Biochemist: The site has a tryptophan set among a helix's leucine and isoleucine side chains. The target is a DUF6378 domain-containing protein from an unclassified Aurantimonas, possibly just one domain of it.

Target sequence: MKIDEQGRACTVGGVRAPHEDRLAVTKASLLDAAKAAVADRGLNYGKPEDNFLRIAGLWNIYIRDTKGVSAMLNPADIAALMVLMKVARLSNMPAHLDSWTDIAGYAACGAEITNGENSA

Starting minibinder, 87 residues: SSLNEDAQEMKAFLHRLMLKAAELKQREFVAEIRNGVDPGDVVSRARRLFDSYKAAVKPNLPYMPDDVEEFSRAADFQLRLVEEEAQ

Folding the sequences together gives this model.
């Protein structure tokens, strides 16, 4: 596998496609990828905030009924927990680009949930 | 994308946690019957609770239909165990 002087990955035998399919990661290109990932939600998986609401609801039922406590996770808590999951992935695979991109995406989701239009 | 894969993994994990919750609650309902709580009242409460669990997992149906169906069958099984104790 080769990396050019802009940090773009080129693979040999590993099937990293023709040059036009892979570009070096920059701070800007990662943030662009995170923006695209956050925007691409509707048809197959629902919006991230709607998924976080469902996930939080199931966690809260589980905690209530198995631990006897009424502490309530909210969708922003789920965004933070997903970030922690990706950090764990990076501890084993620090070059895993999708994990870095997803951390940015989850942080954006969490920030919007807590500071956006519906944060009252 | 991996964002979507993570959401699916977490939902799959939570379905398994909901199975554990249903089993725990079934054992608690059976214990209520054994301790003399009216079996008809216990069965009614168990049915309402397990229906509420099914309702909580149902929004995942378009994304993970096998897991939702598996949970529904497992919740029905737990309810049957309460009903058998009530007989």
């Amino acid at each position: 596998m080769k990396i050019d002087e802009q940090g773009r990955a080129c693979t040999v035998g590993g099937v990293r496609a023709p040059h036009e399919d892979r570009l070096a990661v920059t701070k800007a290109s990662l943030l662009d990828a995170a923006k695209a990932a956050v925007a691409d939600r509707g048809l197959n998986y629902g919006k991230p905030e709607d998924n976080f609401l469902r996930i939080a609801g199931l966690w809260n039922i589980y905690i209530r009924d198995t631990k006897g406590v009424s502490a309530m996770l909210n969708p922003a808590d789920i965004a933070a927990l997903m970030v922690l999951m990706k950090v764990a992935r990076l501890s084993n695979m620090p070059a895993h680009l999708d994990s870095w991109t997803d951390i940015a995406g989850y942080a954006a989701c969490g920030a919007e949930i807590t500071n956006g239009e519906n944060s009252a | 994308s991996s964002l979507n894969e993570d959401a699916q993994e977490m939902k799959a994990f939570l379905h398994r946690l909901m199975l554990k919750a249903a089993e725990l609650k079934q054992r608690e309902f059976v214990a209520e019957i054994r301790n003399g709580v009216d079996p008809g009242d216990v069965v009614s409460r168990a049915r309402r609770l397990f229906d509420s669990y099914k309702a909580a997992v149902k929004p995942n149906l378009p994304y993970m239909p096998d897991d939702v169906e598996e949970f529904s069958r497992a919740a029905d099984f737990q309810l049957r165990l309460v009903e058998e104790e009530a007989q």

Structural biologist: That is the target's Trp59, which faces the binder's first helix. Every structure and binding effect here comes from computation rather than measurement.

Biochemist: Each step is compared with the working design, the best so far. What does p.Tyr53Trp do in the binder's second helix?

Structural biologist: It is predicted to weaken binding greatly. Tyrosine lies against the target's Ile61 and hydrogen-bonds to Asp65. Tryptophan keeps the bond but leaves Ile61, and binder Leu24 and Lys25 lose their contacts, so the larger ring probably fits poorly.

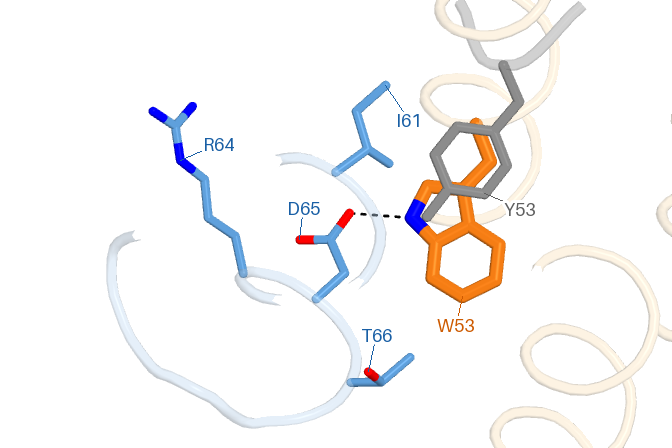
The p.Tyr53Trp substitution near target Ile61 and Asp65, with the old side chain gray, the new one orange and target residues blue. Here and below, any dashes link polar atoms that lie close in one sampled model; a bond that most other predictions lack is treated as absent in the text.

Biochemist: What about p.Ser2Glu, p.Ala7Leu and p.Leu17Glu together, all in the first helix?

Structural biologist: Weaker binding is predicted. Leu7 gains hydrophobic contacts, and Glu2 forms a salt bridge with the target's Lys86 but sits near acidic Asp98 and Asp102. Glu17 loses leucine's contact with Trp59. Either new charge could be costly.

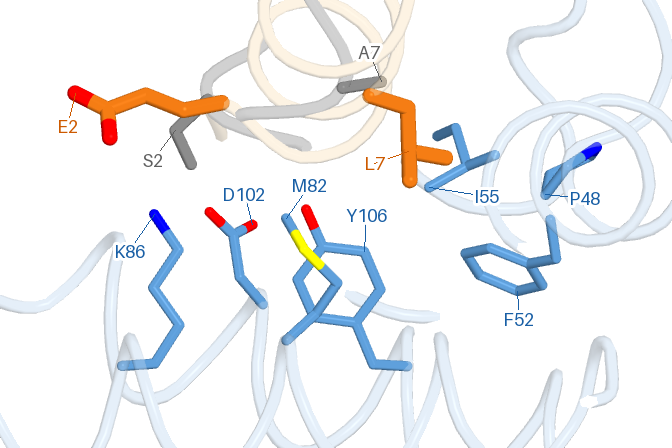
The p.Ser2Glu and p.Ala7Leu substitutions with target Phe52, Lys86, Asp102 and Tyr106.

Biochemist: And p.Leu24Arg and p.Val30Ile in the first helix, with p.Pro59Lys in the second?

Structural biologist: These are predicted to strengthen binding, and all three enter the working design. Arg24 keeps leucine's contact with the target's Thr66 and adds a hydrogen bond to its backbone. Position 30 has no lasting contact either way. Lys59 only grazes Arg54, where proline rested, while binder Asn60 and Leu61 settle against Leu58. No single substitution can take the credit.

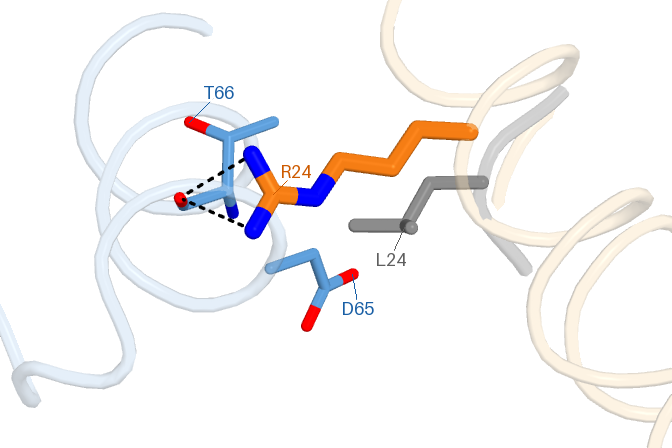
The p.Leu24Arg substitution beside target Asp65 and Thr66.

Biochemist: Near the start of the first helix, what does p.Asn4Gln do?

Structural biologist: Predicted binding hardly changes, so asparagine stays. Both amides lie on the target's Tyr45, and glutamine's hydrogen bond to Asp40 brings no evident benefit.

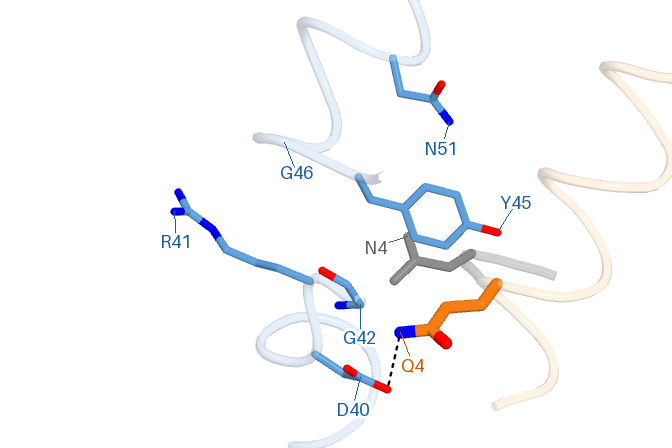
The p.Asn4Gln substitution near target Asp40 and Tyr45.

Biochemist: Next come p.Phe13Val in the first helix, p.Asn60Gln in the second and p.Pro62Gln in the following loop.

Structural biologist: The set is predicted to weaken binding sharply. Valine fails to reach the target's Trp59 as phenylalanine does. Gln60 keeps asparagine's partners, but Gln62 slips from proline's place against Arg54. The lost aromatic packing is a plausible cause, though not an isolated one.

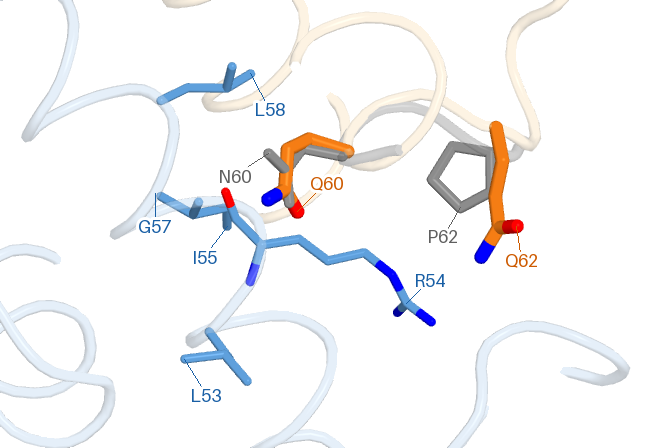
The p.Asn60Gln and p.Pro62Gln substitutions near target Arg54 and Leu58.

Biochemist: How does p.Ala7Leu fare alone?

Structural biologist: It is predicted to strengthen binding and joins the working design. Alanine touches only the target's Asn51, whereas leucine reaches Phe52, Ile55, Met82 and Tyr106, apparently filling a hydrophobic hollow. That points to one or both glutamates as the earlier problem.

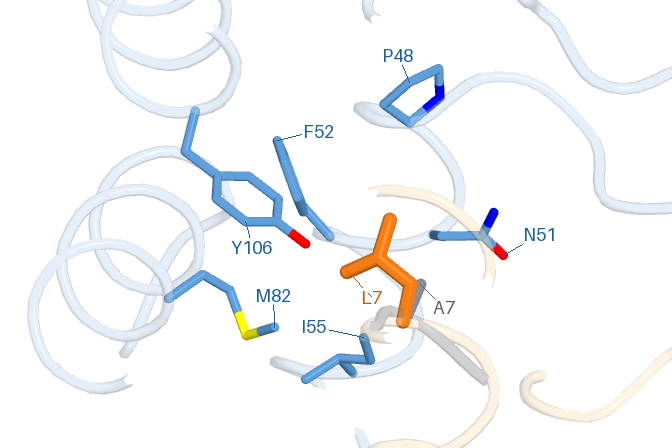
The p.Ala7Leu substitution among target Phe52, Ile55, Met82 and Tyr106.

Biochemist: What follows from p.Lys11Glu and p.Leu17Glu in the first helix, plus p.Tyr63Ala in the loop?

Structural biologist: Binding is predicted to weaken greatly, and the complex is too uncertain for its contacts to be read. In the working design, Lys11 hydrogen-bonds to the target's Asn51, Leu17 meets Trp59 and Tyr62, and Tyr63 touches Tyr45. Placing charge against those first two rings may hurt, but the causes cannot be separated.

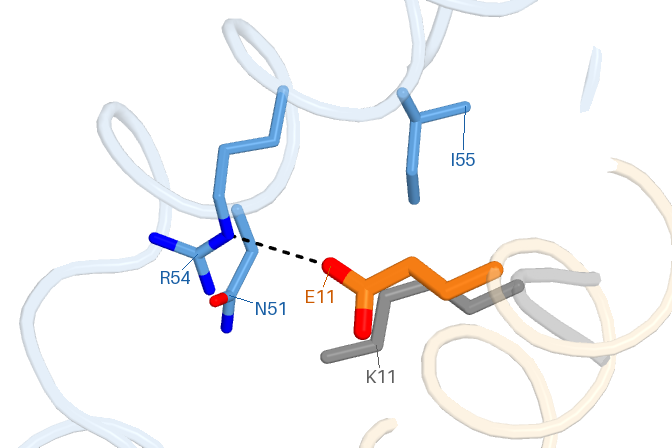
The p.Lys11Glu substitution near target Asn51, Arg54 and Ile55.

Biochemist: In that same loop, what about p.Leu61Ile?

Structural biologist: It is predicted to weaken binding, so leucine remains. Both isomers touch the target's Leu58, but binder Leu7 loses Tyr106. Branching nearer the backbone may shift how the binder sits.

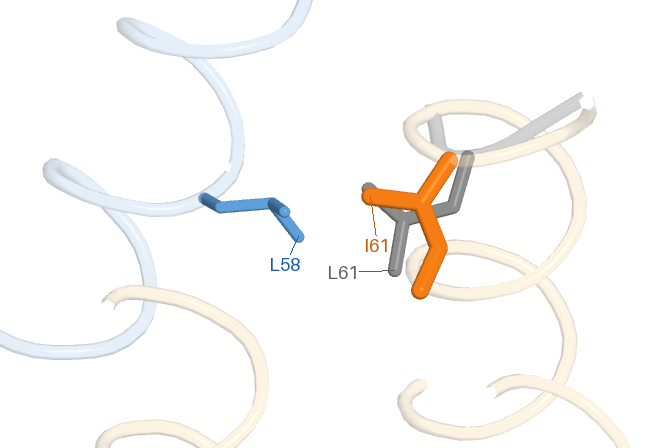
The p.Leu61Ile substitution beside target Leu58.

Biochemist: And p.Leu3Phe, at the start of the first helix?

Structural biologist: The prediction is stronger binding, and the working design takes it up. Like leucine, phenylalanine contacts the target's Ala37, Val38 and Tyr106. It also reaches Pro48 and Gly105, and trades packing on Asp102 for a backbone hydrogen bond. A flat ring probably suits the space that glycine leaves open.

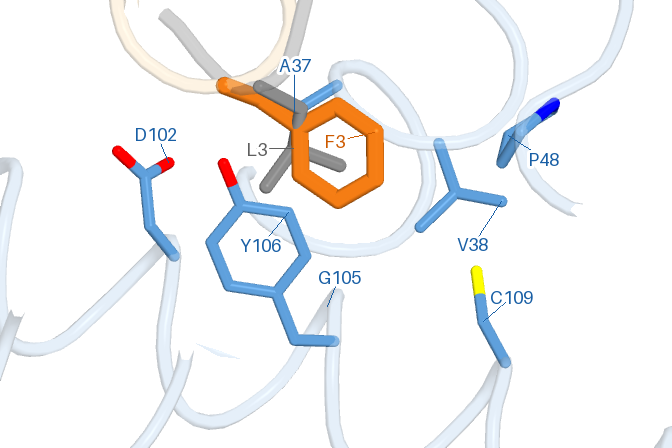
The p.Leu3Phe substitution among target Ala37, Val38, Pro48, Gly105 and Tyr106.

Biochemist: Back in the loop, what does p.Leu61Met do?

Structural biologist: It leaves predicted binding about level and is not kept. Methionine meets the target's Leu58 just as leucine does. Unlike isoleucine, neither branches next to the backbone, which may be what matters.

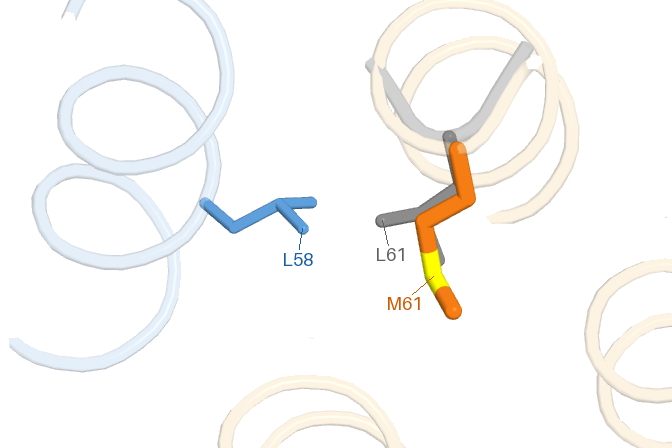
The p.Leu61Met substitution beside target Leu58.

Biochemist: Suppose p.Phe3Leu and p.Leu17Phe in the first helix accompany p.Tyr63Asp in the loop?

Structural biologist: A large weakening of binding is predicted. Leu3 gives up the target's Pro48 and Gly105, undoing an earlier gain. Phe17 keeps leucine's partners, but binder Phe13 loses Trp59, perhaps through crowding. Asp63 drops tyrosine's contact with Asn44. Only the change at position 3 has separate evidence against it.

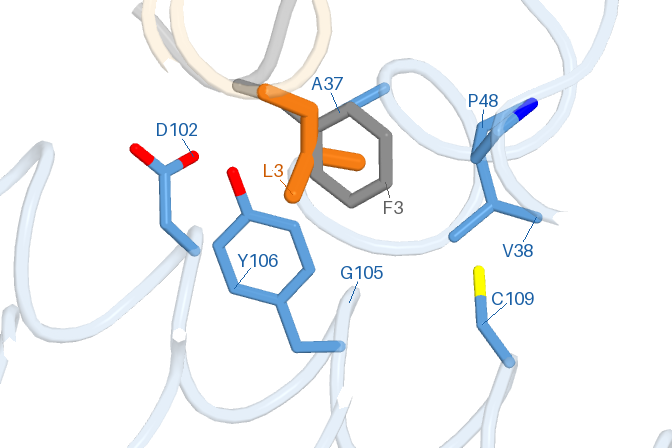
The p.Phe3Leu substitution among target Ala37, Val38, Pro48, Gly105 and Tyr106.

Biochemist: What about p.Lys59Arg in the second helix?

Structural biologist: No real change in binding is predicted, and lysine stays. Both carry a positive charge and only brush the target's Arg54, so there seems little to gain or lose.

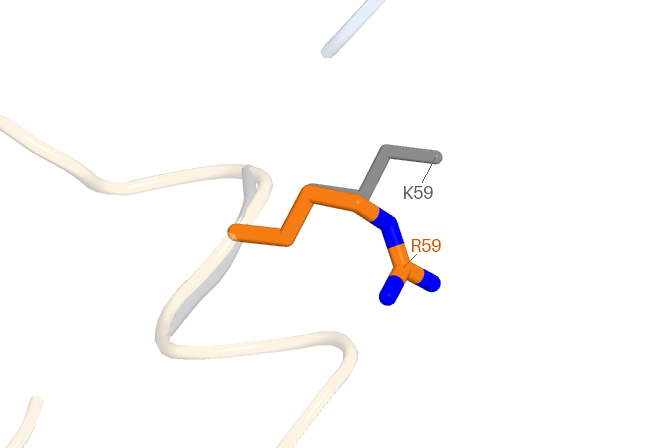
The p.Lys59Arg substitution, with no target residue near enough to draw.

Biochemist: Then p.Leu14Ala and p.Lys25Leu in the first helix, with p.Ala56Tyr in the second?

Structural biologist: Together they are predicted to weaken binding severely. Leu14 spans the target's Ile55, Leu58 and Trp59, while alanine retains only Leu58, probably leaving a gap. Leu25 loses lysine's faint contact with Asp65. Tyr56 reaches Ile61 and Arg64, but binder Asn60 comes away, so the added bulk may share the blame.

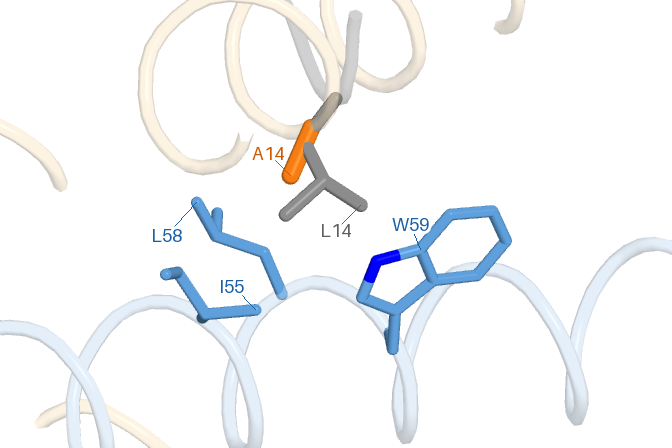
The p.Leu14Ala substitution facing target Ile55, Leu58 and Trp59.

Biochemist: How does p.Phe13Tyr compare in the first helix?

Structural biologist: Predicted binding is much the same, so phenylalanine is retained. Either ring rests on the target's Trp59, suggesting that the aromatic surface counts and the hydroxyl adds little.

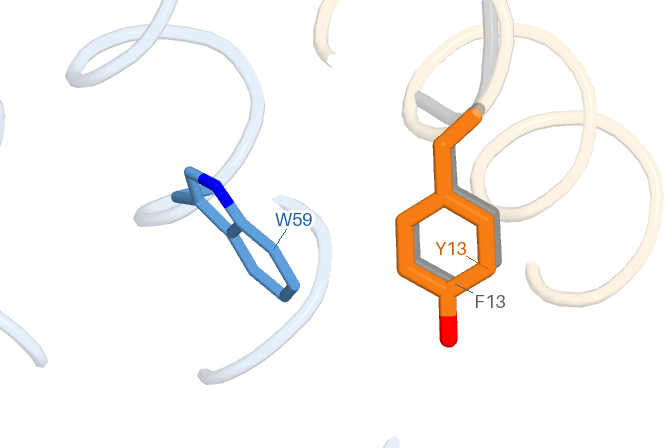
The p.Phe13Tyr substitution beside target Trp59.

Biochemist: And p.Asn4Met, earlier in that helix?

Structural biologist: It is predicted to make little difference to binding and is not adopted. Methionine loses asparagine's hydrogen bond to the backbone of the target's Asp40 but still covers Tyr45, so that bond looks dispensable.

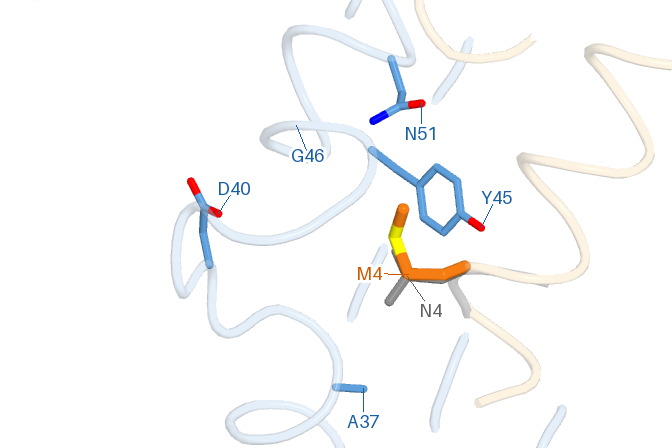
The p.Asn4Met substitution near target Asp40 and Tyr45.

Biochemist: Further along, what does p.Met18Ile do?

Structural biologist: That substitution is predicted to weaken binding, so methionine stays. It bridges the target's Leu58 and Ile61, whereas isoleucine touches only Leu58. The longer, flexible chain seems needed to reach both.

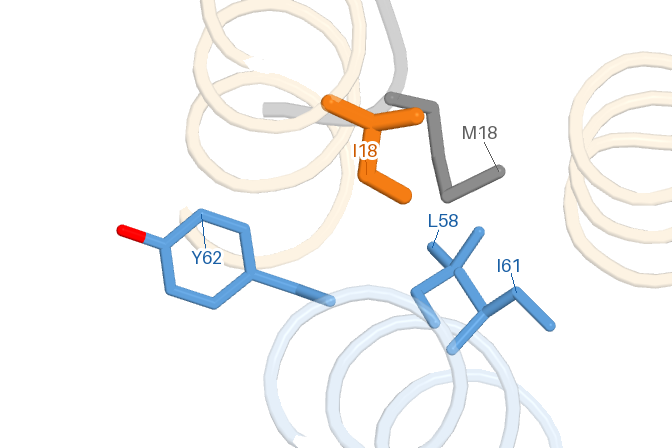
The p.Met18Ile substitution near target Leu58 and Ile61.

Biochemist: What about p.Ala56Asp in the second helix?

Structural biologist: Binding is predicted to hold roughly steady, and the working design is unchanged. Alanine skims the target's Leu58 and Ile61, while aspartate rests on Ile61. This position appears peripheral enough to accept a small charged group.

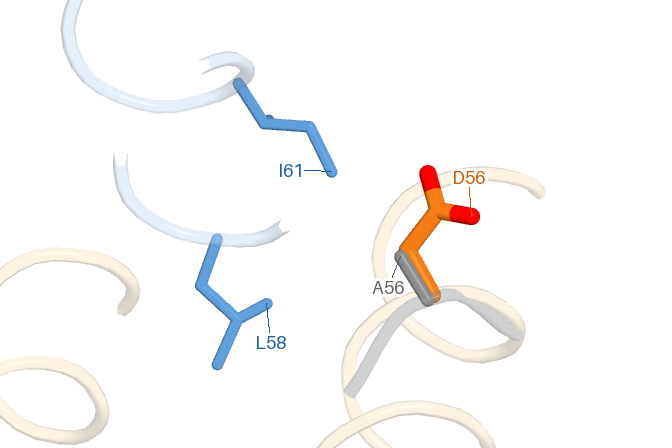
The p.Ala56Asp substitution near target Leu58 and Ile61.

Biochemist: And p.Tyr63Asn in the loop?

Structural biologist: The predicted effect on binding is negligible, and tyrosine stays. Asparagine all but loses tyrosine's contact with the target's Asn44. Removing this ring therefore seems unlikely, by itself, to explain the earlier losses in steps that changed it.

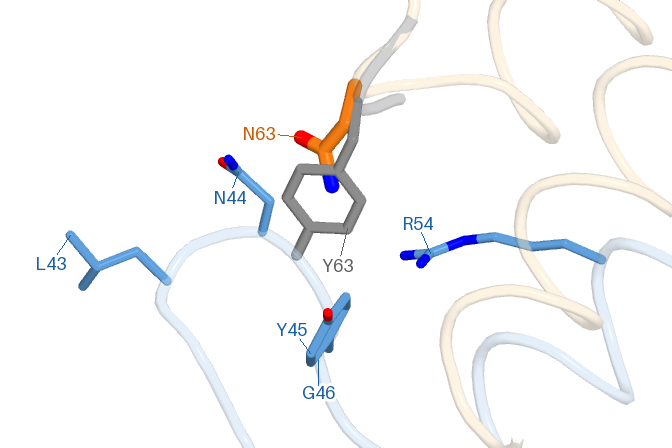
The p.Tyr63Asn substitution near target Asn44 and Tyr45.

Biochemist: Which design comes out best overall?

Structural biologist: The one carrying p.Leu3Phe, p.Ala7Leu, p.Leu24Arg, p.Val30Ile and p.Pro59Lys. It is predicted to bind far more strongly than the starting design, with a confidently modelled interface.

Final sequence: SSFNEDLQEMKAFLHRLMLKAAERKQREFIAEIRNGVDPGDVVSRARRLFDSYKAAVKKNLPYMPDDVEEFSRAADFQLRLVEEEAQ

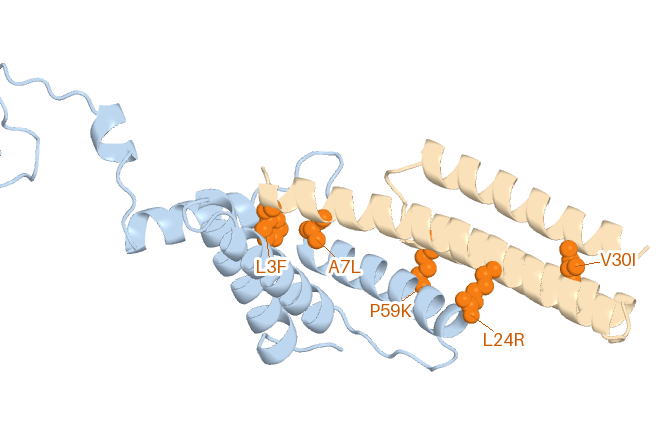
The whole final complex, with the target pale blue, the binder pale orange and side chains that differ from the start as orange spheres.

Biochemist: So what does this target want from a binder?

Structural biologist: The predictions favor well-fitted hydrophobic side chains along the first helix. The clearest cases are phenylalanine at binder position 3, against the target's Pro48, Gly105 and Tyr106, and leucine at 7, against Phe52, Met82 and Tyr106. Around the target's Trp59, they favor an aromatic ring at 13 and, on evidence from combined substitutions, leucines at 14 and 17.

Shape matters too: methionine at binder position 18 spans the target's Leu58 and Ile61, tyrosine at 53 meets Ile61 and Asp65, and leucine or methionine at 61 covers Leu58. Arg24, Ile30 and Lys59 are supported only as a group, while positions 4, 56 and 63 tolerate some variety.

The predictions argue against tryptophan at 53 and isoleucine at 18 or 61. Less certainly, they warn against acidic residues at 2, 11 or 17, and against shrinking the side chains that cover the target's Trp59.